# An antibody Fv against a Burkholderiales peptidyl carrier protein

The starting design was an antibody Fv, with a heavy chain (HC) and a light chain (LC), placed against a largely helical face of a peptidyl carrier protein from Burkholderiales. All structures and binding outcomes here are model predictions, not experimental findings.

Target sequence: MQRANAIVDRLTEFIGCSFLEKDDGELTADTPLLELNILDSASLFDVVDFVRNEWRVHIPANEIHPGNFASISQLDHLINRLLQHEASK

Starting design: VH: QVQLVESGPEMRKPGESLKISCKTSGYTFTKYWIAWVRQLPGKGLQWMGIINPGNSDTRYHPSVQGHVTMSTDSSLTTAYLQWSSLKASDTGIYYCARNAGPTPDYFLFESWGQGTLVTVSS VL: DIQLTQSPDSLAVSLGERATINCKSSQSLLDDDDEFNGLAWYQHKSGQPPKLLFFWASWRASGVSDRFSGSGSGTDFTLTIDNLQAEDVALYYCQHGLGSPANFGQGTKLEIK

The predicted pose of the binder on its target:
């Protein structure tokens, strides 16, 4: 990890490009994705798919809840935790 | 702002044809499959099938296969359900719904039309 | 085909009390990647389209009161309505989202006692 968080950068790009209009305001790692309805049922399927394809991370069913999807920061924490778990096997 | 608006109530006799519509707005029409779900008198909800508006790939419930036809018109952002020959047992309420799932084999319906009452009687 | 069986077929519950509806699947509803349970709950009131309450078994859909909760995994799922209100009188359906055909449970009629 140099100067930027690669997972945060990739998630920000994906969510911004996929679910926001141009100039809908700044998307940051702490933007409340669920409270602002940036993520709904359809976009949540896209996020899960993106995480699997980008990092080969399969989010277990017991981790699929609002606390882990509330912001890009929370998704980043989840992804890093799951990547660490795979590396320790 | 996703909206699905169905055509109005229909009254028909057995053996007649019918085509009902589901006009969509507020999203990219070809991105999501459209399902049809019906409720017959005294029955629960029944998934009838689903169509991909991008390529017309269509999956029917076995109980309606060969009896109904699903189609779409991308220029009108509209899905259709049609019968060439109605039966009295087709009387019911017909809903269209947008499938939120990312694949044709995962079904979840958050956005629905208001329902079309179809009455088929002598 | 995956079969869903709801219980009970109908129930009557006093205002302010808790209603509990169960859904049992003939096969596990964890997807091929074990990422989520493909189980949804819908409320269907006369004269209205079905309303999505929960997906992925326990994820609350937008605009659904926190008096409702969804739980369960694999084959056994529960919808719970706390502090029952008159507007909760409806038919309730579970539905699996895994493959064609996408069957609904037979429905559960909820009434005020």
């Amino acid at each position: 990890m140099q100067r930027a968080n690669a997972i945060v950068d990739r998630l920000t790009e994906f969510i911004g490009c996929s679910f926001l209009e141009k100039d809908d305001g700044e998307l940051t790692a702490d933007t409340p994705l669920l409270e602002l309805n940036i993520l709904d049922s359809a976009s949540l399927f896209d996020v899960v798919d993106f995480v699997r394809n980008e990092w080969r991370v399969h989010i277990p069913a017991n981790e699929i809840h609002p606390g882990n999807f509330a912001s890009i920061s929370q998704l980043d924490h989840l992804i890093n935790r799951l990547l660490q778990h795979e590396a320790s096997k | 702002q996703v909206q699905l608006v169905e055509s109005g109530p229909e009254m028909r006799k057995p053996g007649e044809s019918l085509k009902i519509s589901c006009k969509t707005s507020g999203y990219t029409f070809t991105k999501y499959w459209i399902a049809w779900v019906r409720q017959l008198p005294g029955k629960g909800l029944q998934w009838m099938g689903i169509i991909n508006p991008g390529n017309s790939d269509t999956r029917y419930h076995p109980s309606v296969q060969g009896h109904v036809t699903m189609s779409t018109d991308s220029s009108l952002t509209t899905a259709y359900l049609q019968w060439s020959s109605l039966k009295a047992s087709d009387t019911g309420i017909y809903y269209c719904a947008r499938n939120a799932g990312p694949t044709p084999d995962y079904f979840l319906f958050e956005s629905w039309g208001q329902g079309t009452l179809v009455t088929v009687s002598s | 085909d995956i079969q869903l069986t709801q219980s009970p077929d109908s129930l009557a519950v006093s205002l302010g009390e808790r209603a509990t509806i169960n859904c049992k699947s003939s096969q596990s509803l964890l997807d091929d990647d074990d990422e989520f349970n493909g189980l949804a709950w819908y409320q269907h009131k006369s004269g209205q389209p079905p309303k999505l309450l929960f997906f992925w078994a326990s994820w609350r859909a937008s605009g659904v009161s926190d008096r409702f909760s969804g739980s369960g995994s694999g084959t056994d799922f529960t919808l719970t309505i706390d502090n029952l209100q008159a507007e909760d009188v409806a038919l309730y359906y579970c539905q699996h989202g895994l493959g064609s055909p996408a069957n609904f449970g037979q429905g559960t009629k909820l009434e005020i006692k």

Numbering is sequential along each chain, and residues without an HC or LC label belong to the target.

CDR-H3 gathered around target F45, with HC A100, P102, Y106 and L108 lying along that helix and HC E110 hydrogen-bonding to S41. LC F55, W56 and W59 covered a neighbouring hydrophobic surface centred on L44 and I64. CDR-L1 followed the target from H58 to A61, and LC E35 formed a salt bridge with R52. Each mutant was built on the current lead, initially this design, and compared with it.

## The rim and the F45 helix

The first mutant combined HC Y32V and LC S62L. The tyrosine had rested against target A42, while the serine only grazed N37. The pair came out behind in the prediction, and no reliable binding pose emerged. Valine may have been too short to reach A42, or leucine ill suited to a polar rim.

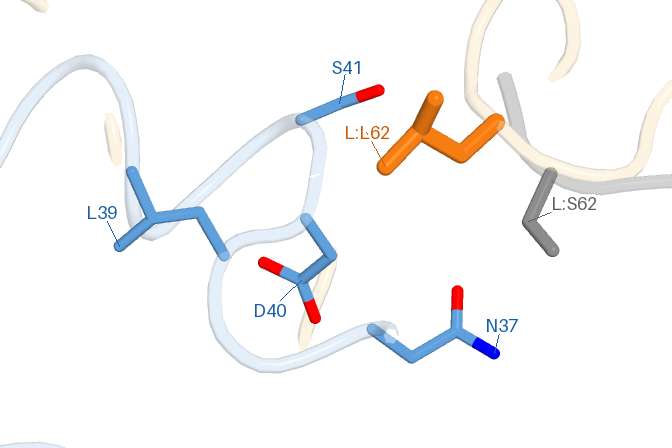
LC S62L near target N37, L39, D40 and S41, with the old side chain gray, the new one orange and target residues blue. In every panel, a dashed line is a polar contact in that particular model; the description keeps to bonds found in a majority of the models.

LC D34G removed the side chain from a residue whose backbone hydrogen-bonded to that of target A61. This was a predicted gain, and the mutant became the current lead. Glycine kept the bond, which needs no side chain, and LC F36 gained contact with V48. Added flexibility may have let the loop settle closer.

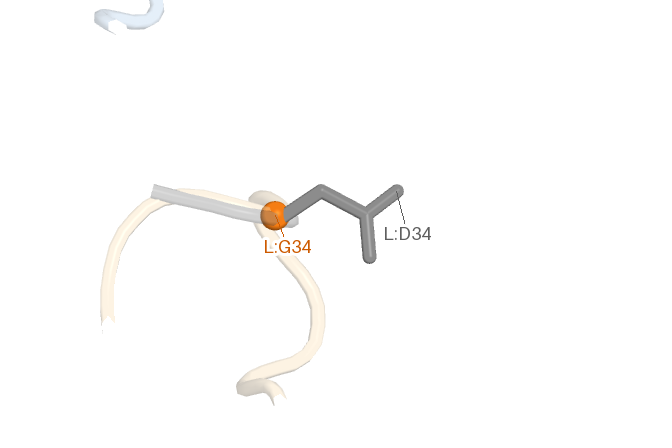
LC D34G, with no target residue close enough to be drawn.

HC L108F enlarged a side chain that lay against target F45. The mutant was far inferior by the score and could not be placed with confidence. A rigid ring probably overfilled the space that leucine had occupied.

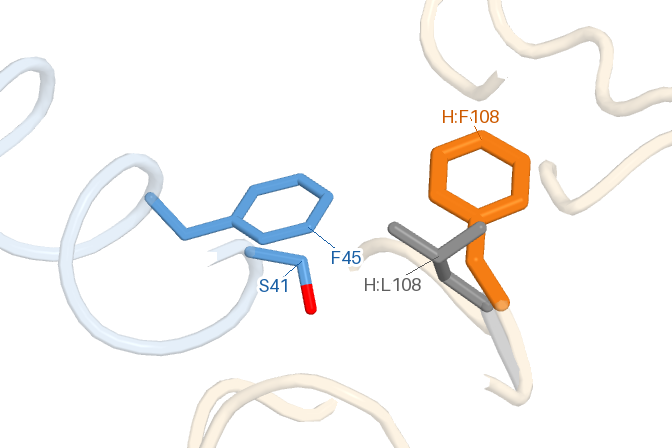
HC L108F beside target S41 and F45, overlaid on the earlier design's pose.

## CDR-L1 and the hydrophobic centre

LC E35Q and LC F36Y were introduced together. The glutamate had touched target V48, hydrogen-bonded to H58 and paired with R52, while the phenylalanine contacted F45, V48 and I64. The result was a large predicted gain, and both mutations entered the current lead.

LC Q35 lay against V48, H58 and I64 and hydrogen-bonded to the I59 backbone, and LC Y36 kept the ring's contacts. Elsewhere, LC S62 gained a hydrogen bond to N37, HC E110 sat near the like-charged D40, and LC D33 also lost a salt bridge to R52. Unlike a carboxylate, an amide can donate a hydrogen bond to a backbone carbonyl, which may have outweighed the lost ion pairs. This mutant alone could not divide the credit.

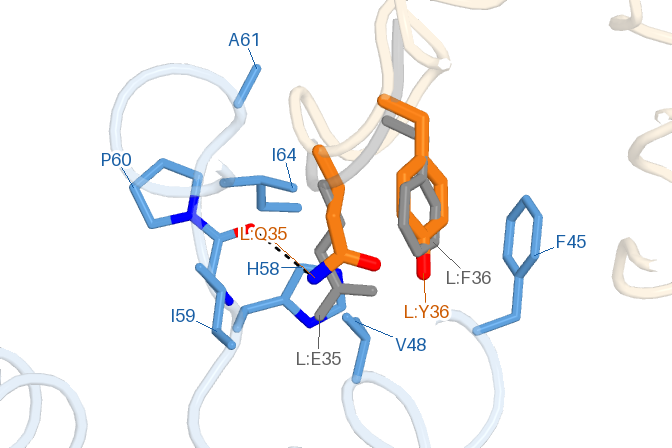
LC E35Q and F36Y with target F45, V48, H58, I59, P60, A61 and I64.

HC P104F replaced a CDR-H3 proline that had no consistent target contact. It came out far behind in the prediction, with no dependable pose. Lost contacts could not explain this, but the proline may have held the loop in shape for its neighbours.

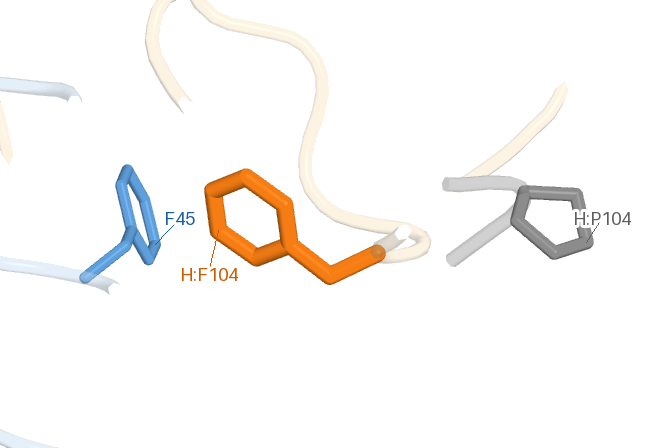
HC P104F near target F45, overlaid on the earlier design's pose.

The next mutant carried HC Y106L and LC W59S. The tyrosine had touched target F45, and the tryptophan had spanned L34, L44, I64, H65, P66 and F69. A large predicted loss followed, and the binding mode became uncertain. Serine could hardly cover the indole's broad hydrophobic patch, although the HC mutation may also have contributed.

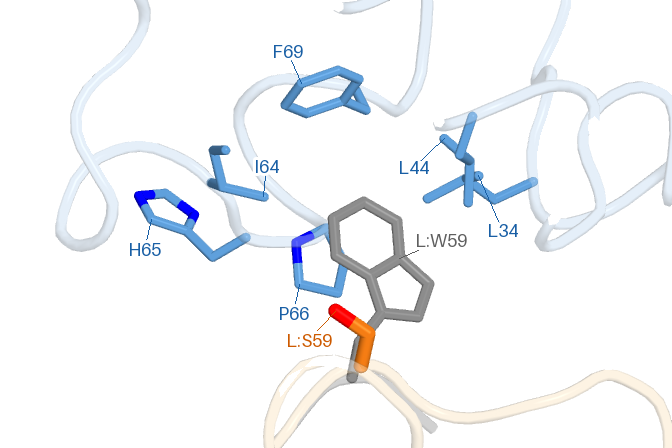
LC W59S with target L34, L44, I64, H65, P66 and F69, overlaid on the earlier design's pose.

## LC positions 35 and 36

LC Y36I put a branched aliphatic residue in place of the ring that contacted target F45, V48 and I64. By the score it was far inferior, and no trustworthy pose was found. Hydrophobicity alone seemed insufficient, perhaps because isoleucine lacks the ring's reach and flat face.

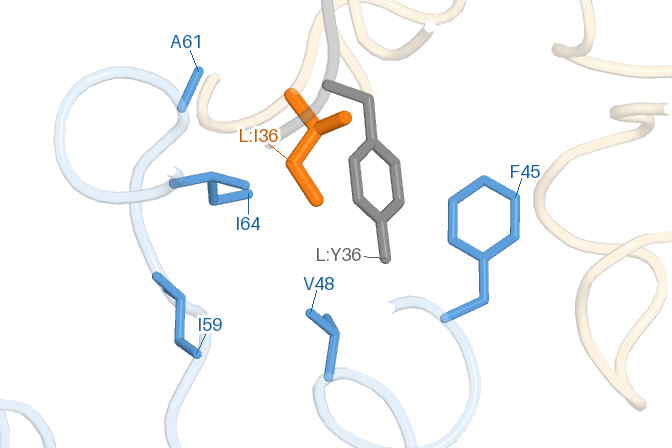
LC Y36I with target F45, V48, I59, A61 and I64.

LC Q35K with LC Y36V changed both that ring and the amide bonded to the target's I59 backbone. The prediction put this mutant far behind and left its placement unresolved. Lysine would bring positive charge near R52, and valine would leave much of the ring's space empty, so either could have been responsible.

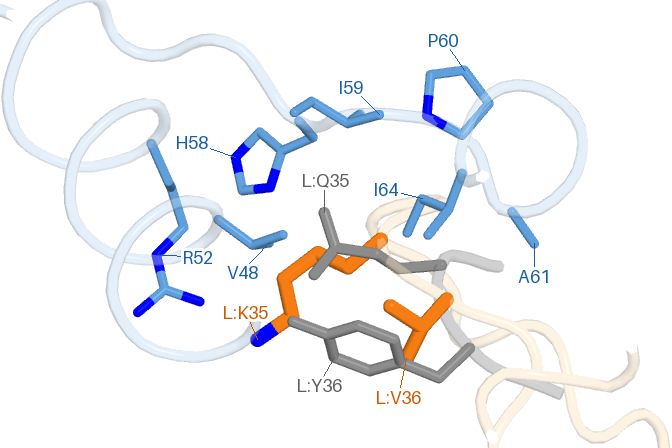
LC Q35K and Y36V with target V48, R52, H58, I59, P60, A61 and I64.

LC Y36R offered target F45, V48 and I64 a long, charged side chain instead of tyrosine. The predicted loss was large, with no settled pose. Burying a guanidinium group among nonpolar residues, not far from R52, was probably costly.

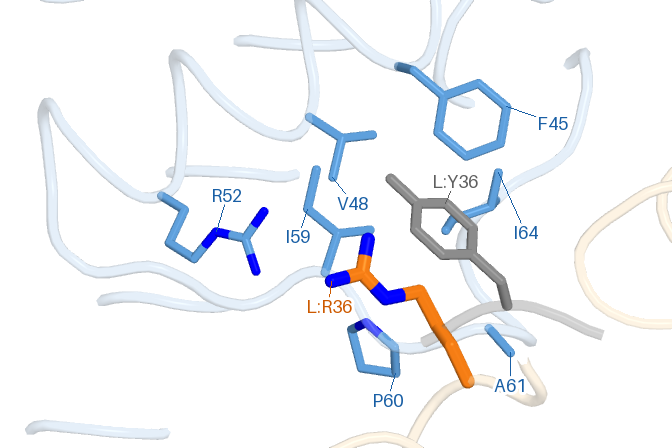
LC Y36R with target F45, V48, R52, I59, P60, A61 and I64.

LC Q35L and LC Y36W placed leucine at the contact with the target's I59 backbone and a larger aromatic against F45, V48 and I64. The combination proved far inferior by the score and lacked a reliable pose. Leucine cannot make the amide's hydrogen bond, and tryptophan may have been too bulky, but the effects were not separated.

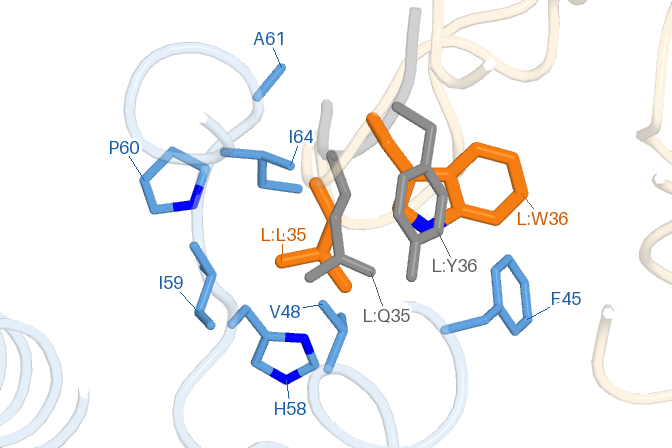
LC Q35L and Y36W with target F45, V48, H58, I59, P60, A61 and I64.

## CDR-H3 and its neighbours

HC G101R was paired with LC F55M. The glycine had only brushed target F45, whereas the framework phenylalanine sat against S41 and L44. This mutant came out far behind in the prediction, without a credible pose. Arginine may have crowded CDR-H3, or flexible methionine may have supported the helix less well than a ring.

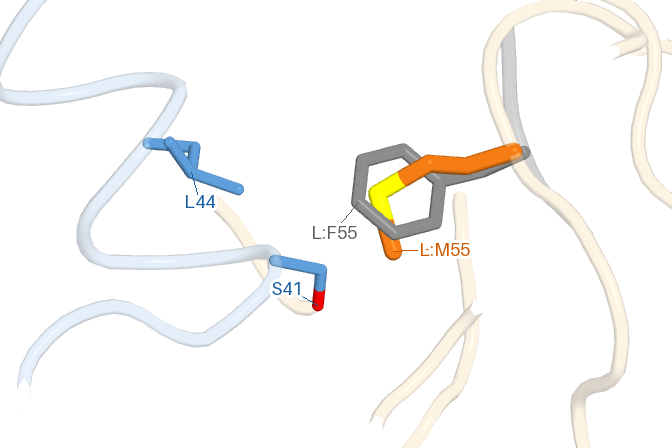
LC F55M beside target S41 and L44, overlaid on the earlier design's pose.

HC F107I changed a residue with no lasting target contact, and the accompanying LC G34D restored aspartate at the backbone link to target A61. Together they gave a predicted gain and became the current lead. HC I107 also stayed off the target, LC D34 kept the backbone bond, and HC A100 gained contact with F45. A subtle repacking of CDR-H3 was plausible, but neither mutation was isolated on this background.

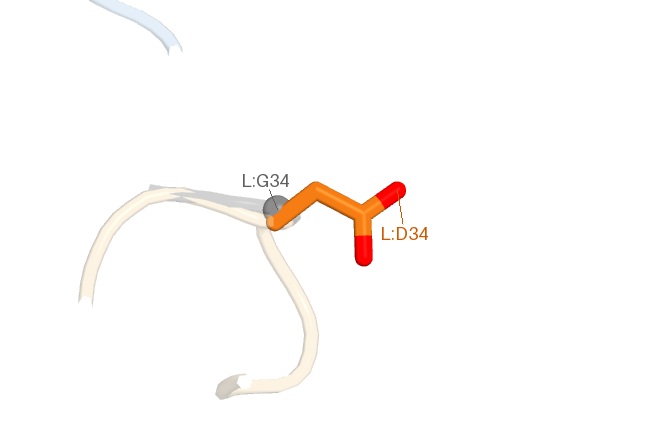
LC G34D, with no target residue near enough to be shown.

HC K31L and HC Y106W altered a lysine salt-bridged to target D46 and a tyrosine resting on F45. The outcome was a large predicted loss, and the complex could not be modelled confidently. Leucine necessarily gave up the ion pair, and the wider indole may have fitted poorly beside F45.

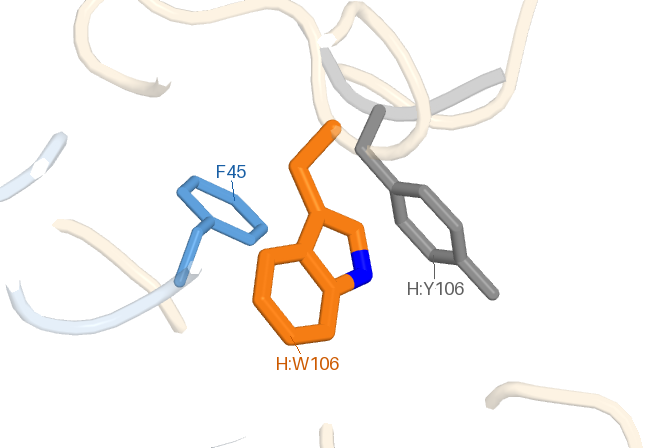
HC Y106W beside target F45, overlaid on the earlier design's pose.

## CDR-H1 and the H58 edge

HC Y32F removed the hydroxyl from the ring lying on target A42. The mutant was about level in the prediction and was not carried forward. Phenylalanine kept the A42 contact, suggesting that the hydroxyl added little.

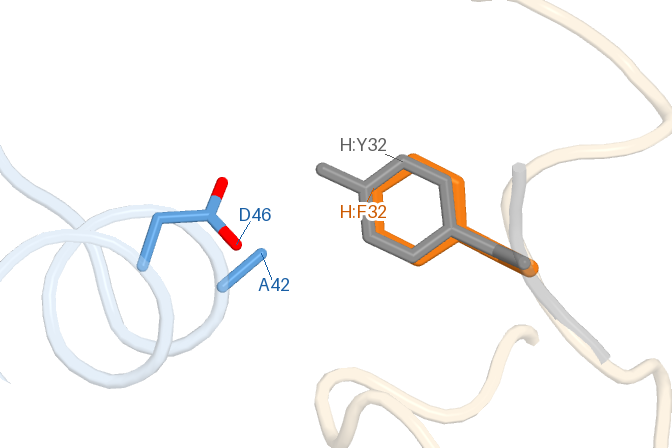
HC Y32F with target A42 and D46.

LC D33G stripped the side chain from a residue that hydrogen-bonded through its backbone to target H58. It was far inferior by the score, with no well-defined pose. Glycine could in principle have kept that bond, so the aspartate may have helped organise CDR-L1.

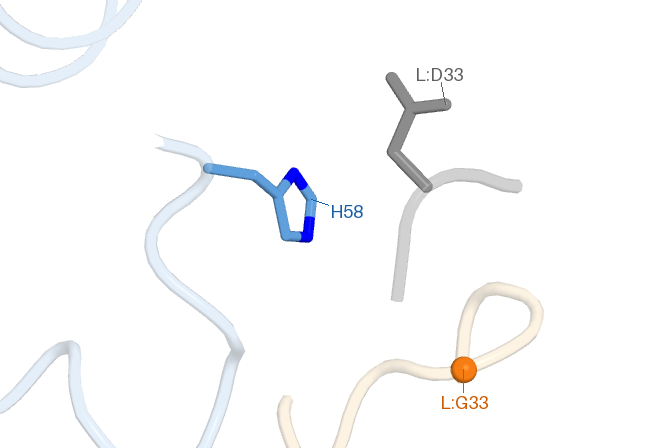
LC D33G beside target H58, overlaid on the earlier design's pose.

LC L30F and LC D33R enlarged a leucine that skimmed target A61 and reversed the charge of the aspartate next to H58. The pair fell far behind in the prediction and yielded no reliable pose. Losing the aspartate may again have disturbed the loop, though the added ring or positive charge could also have interfered.

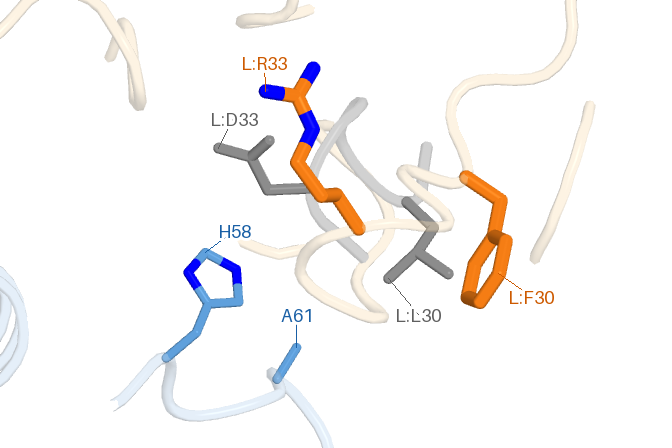
LC D33R and L30F with target H58 and A61.

LC Q35E returned a carboxylate to the position that touched target H58 and I64 and hydrogen-bonded to the I59 backbone. A large predicted loss resulted, and the pose was no longer dependable. Although earlier designs had accommodated glutamate beside LC F36, this single mutation showed that glutamine mattered in the current lead, probably as a neutral hydrogen-bond donor.

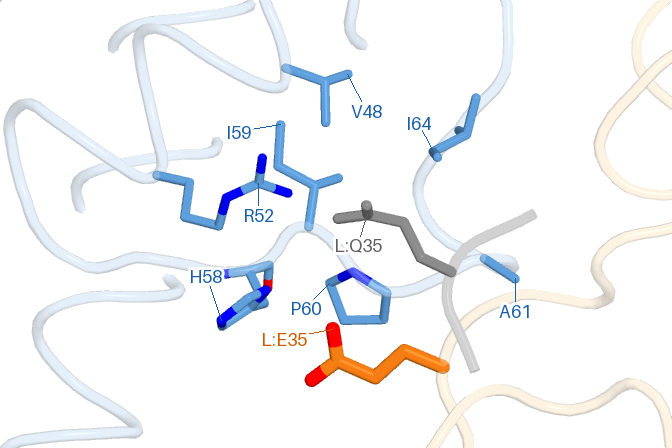
LC Q35E with target V48, R52, H58, I59, P60, A61 and I64.

## What the target favored

The best design differed from the start by HC F107I, LC E35Q and LC F36Y, with LC position 34 back at aspartate. It came out far ahead of the starting design in the prediction, and its interface was modelled with confidence.

Final design: VH: QVQLVESGPEMRKPGESLKISCKTSGYTFTKYWIAWVRQLPGKGLQWMGIINPGNSDTRYHPSVQGHVTMSTDSSLTTAYLQWSSLKASDTGIYYCARNAGPTPDYILFESWGQGTLVTVSS VL: DIQLTQSPDSLAVSLGERATINCKSSQSLLDDDDQYNGLAWYQHKSGQPPKLLFFWASWRASGVSDRFSGSGSGTDFTLTIDNLQAEDVALYYCQHGLGSPANFGQGTKLEIK

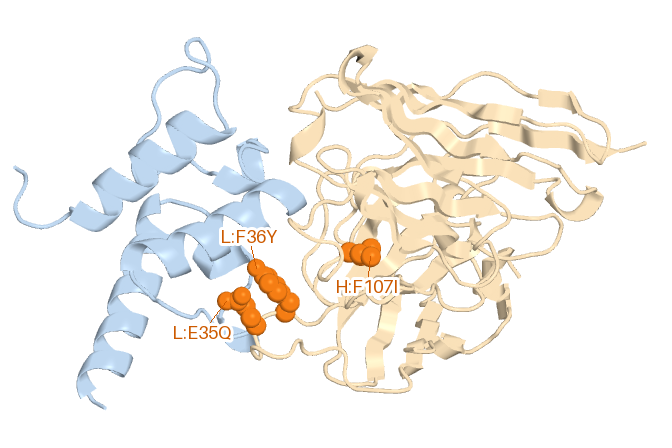
The whole final complex, with the target pale blue, the binder pale orange and side chains that differ from the start as orange spheres.

The predictions favored a closely fitted hydrophobic centre. Target F45 was enclosed by HC A100, P102, Y106 and L108 and by LC Y36 and W56, while LC F55 and W59 covered L44 and the patch extending to F69. LC position 36 suited a single aromatic ring, with tyrosine in the best design. HC position 32 accepted tyrosine or phenylalanine against A42.

At the edges, the predictions favored glutamine at LC position 35 for the I59 backbone, even at the expense of a salt bridge to R52, and aspartate at LC position 33. LC position 34 bonded to A61 as either aspartate or glycine. The best design also retained HC K31 opposite D46, HC E110 at S41 and LC S62 at N37.

The predictions argued against an aliphatic or charged residue at LC position 36, glutamate beside LC Y36, and phenylalanine in place of HC L108 or P104. Shrinking LC W59 and replacing HC K31, G101, Y106 or LC F55 also looked risky, although those changes were tested only in pairs.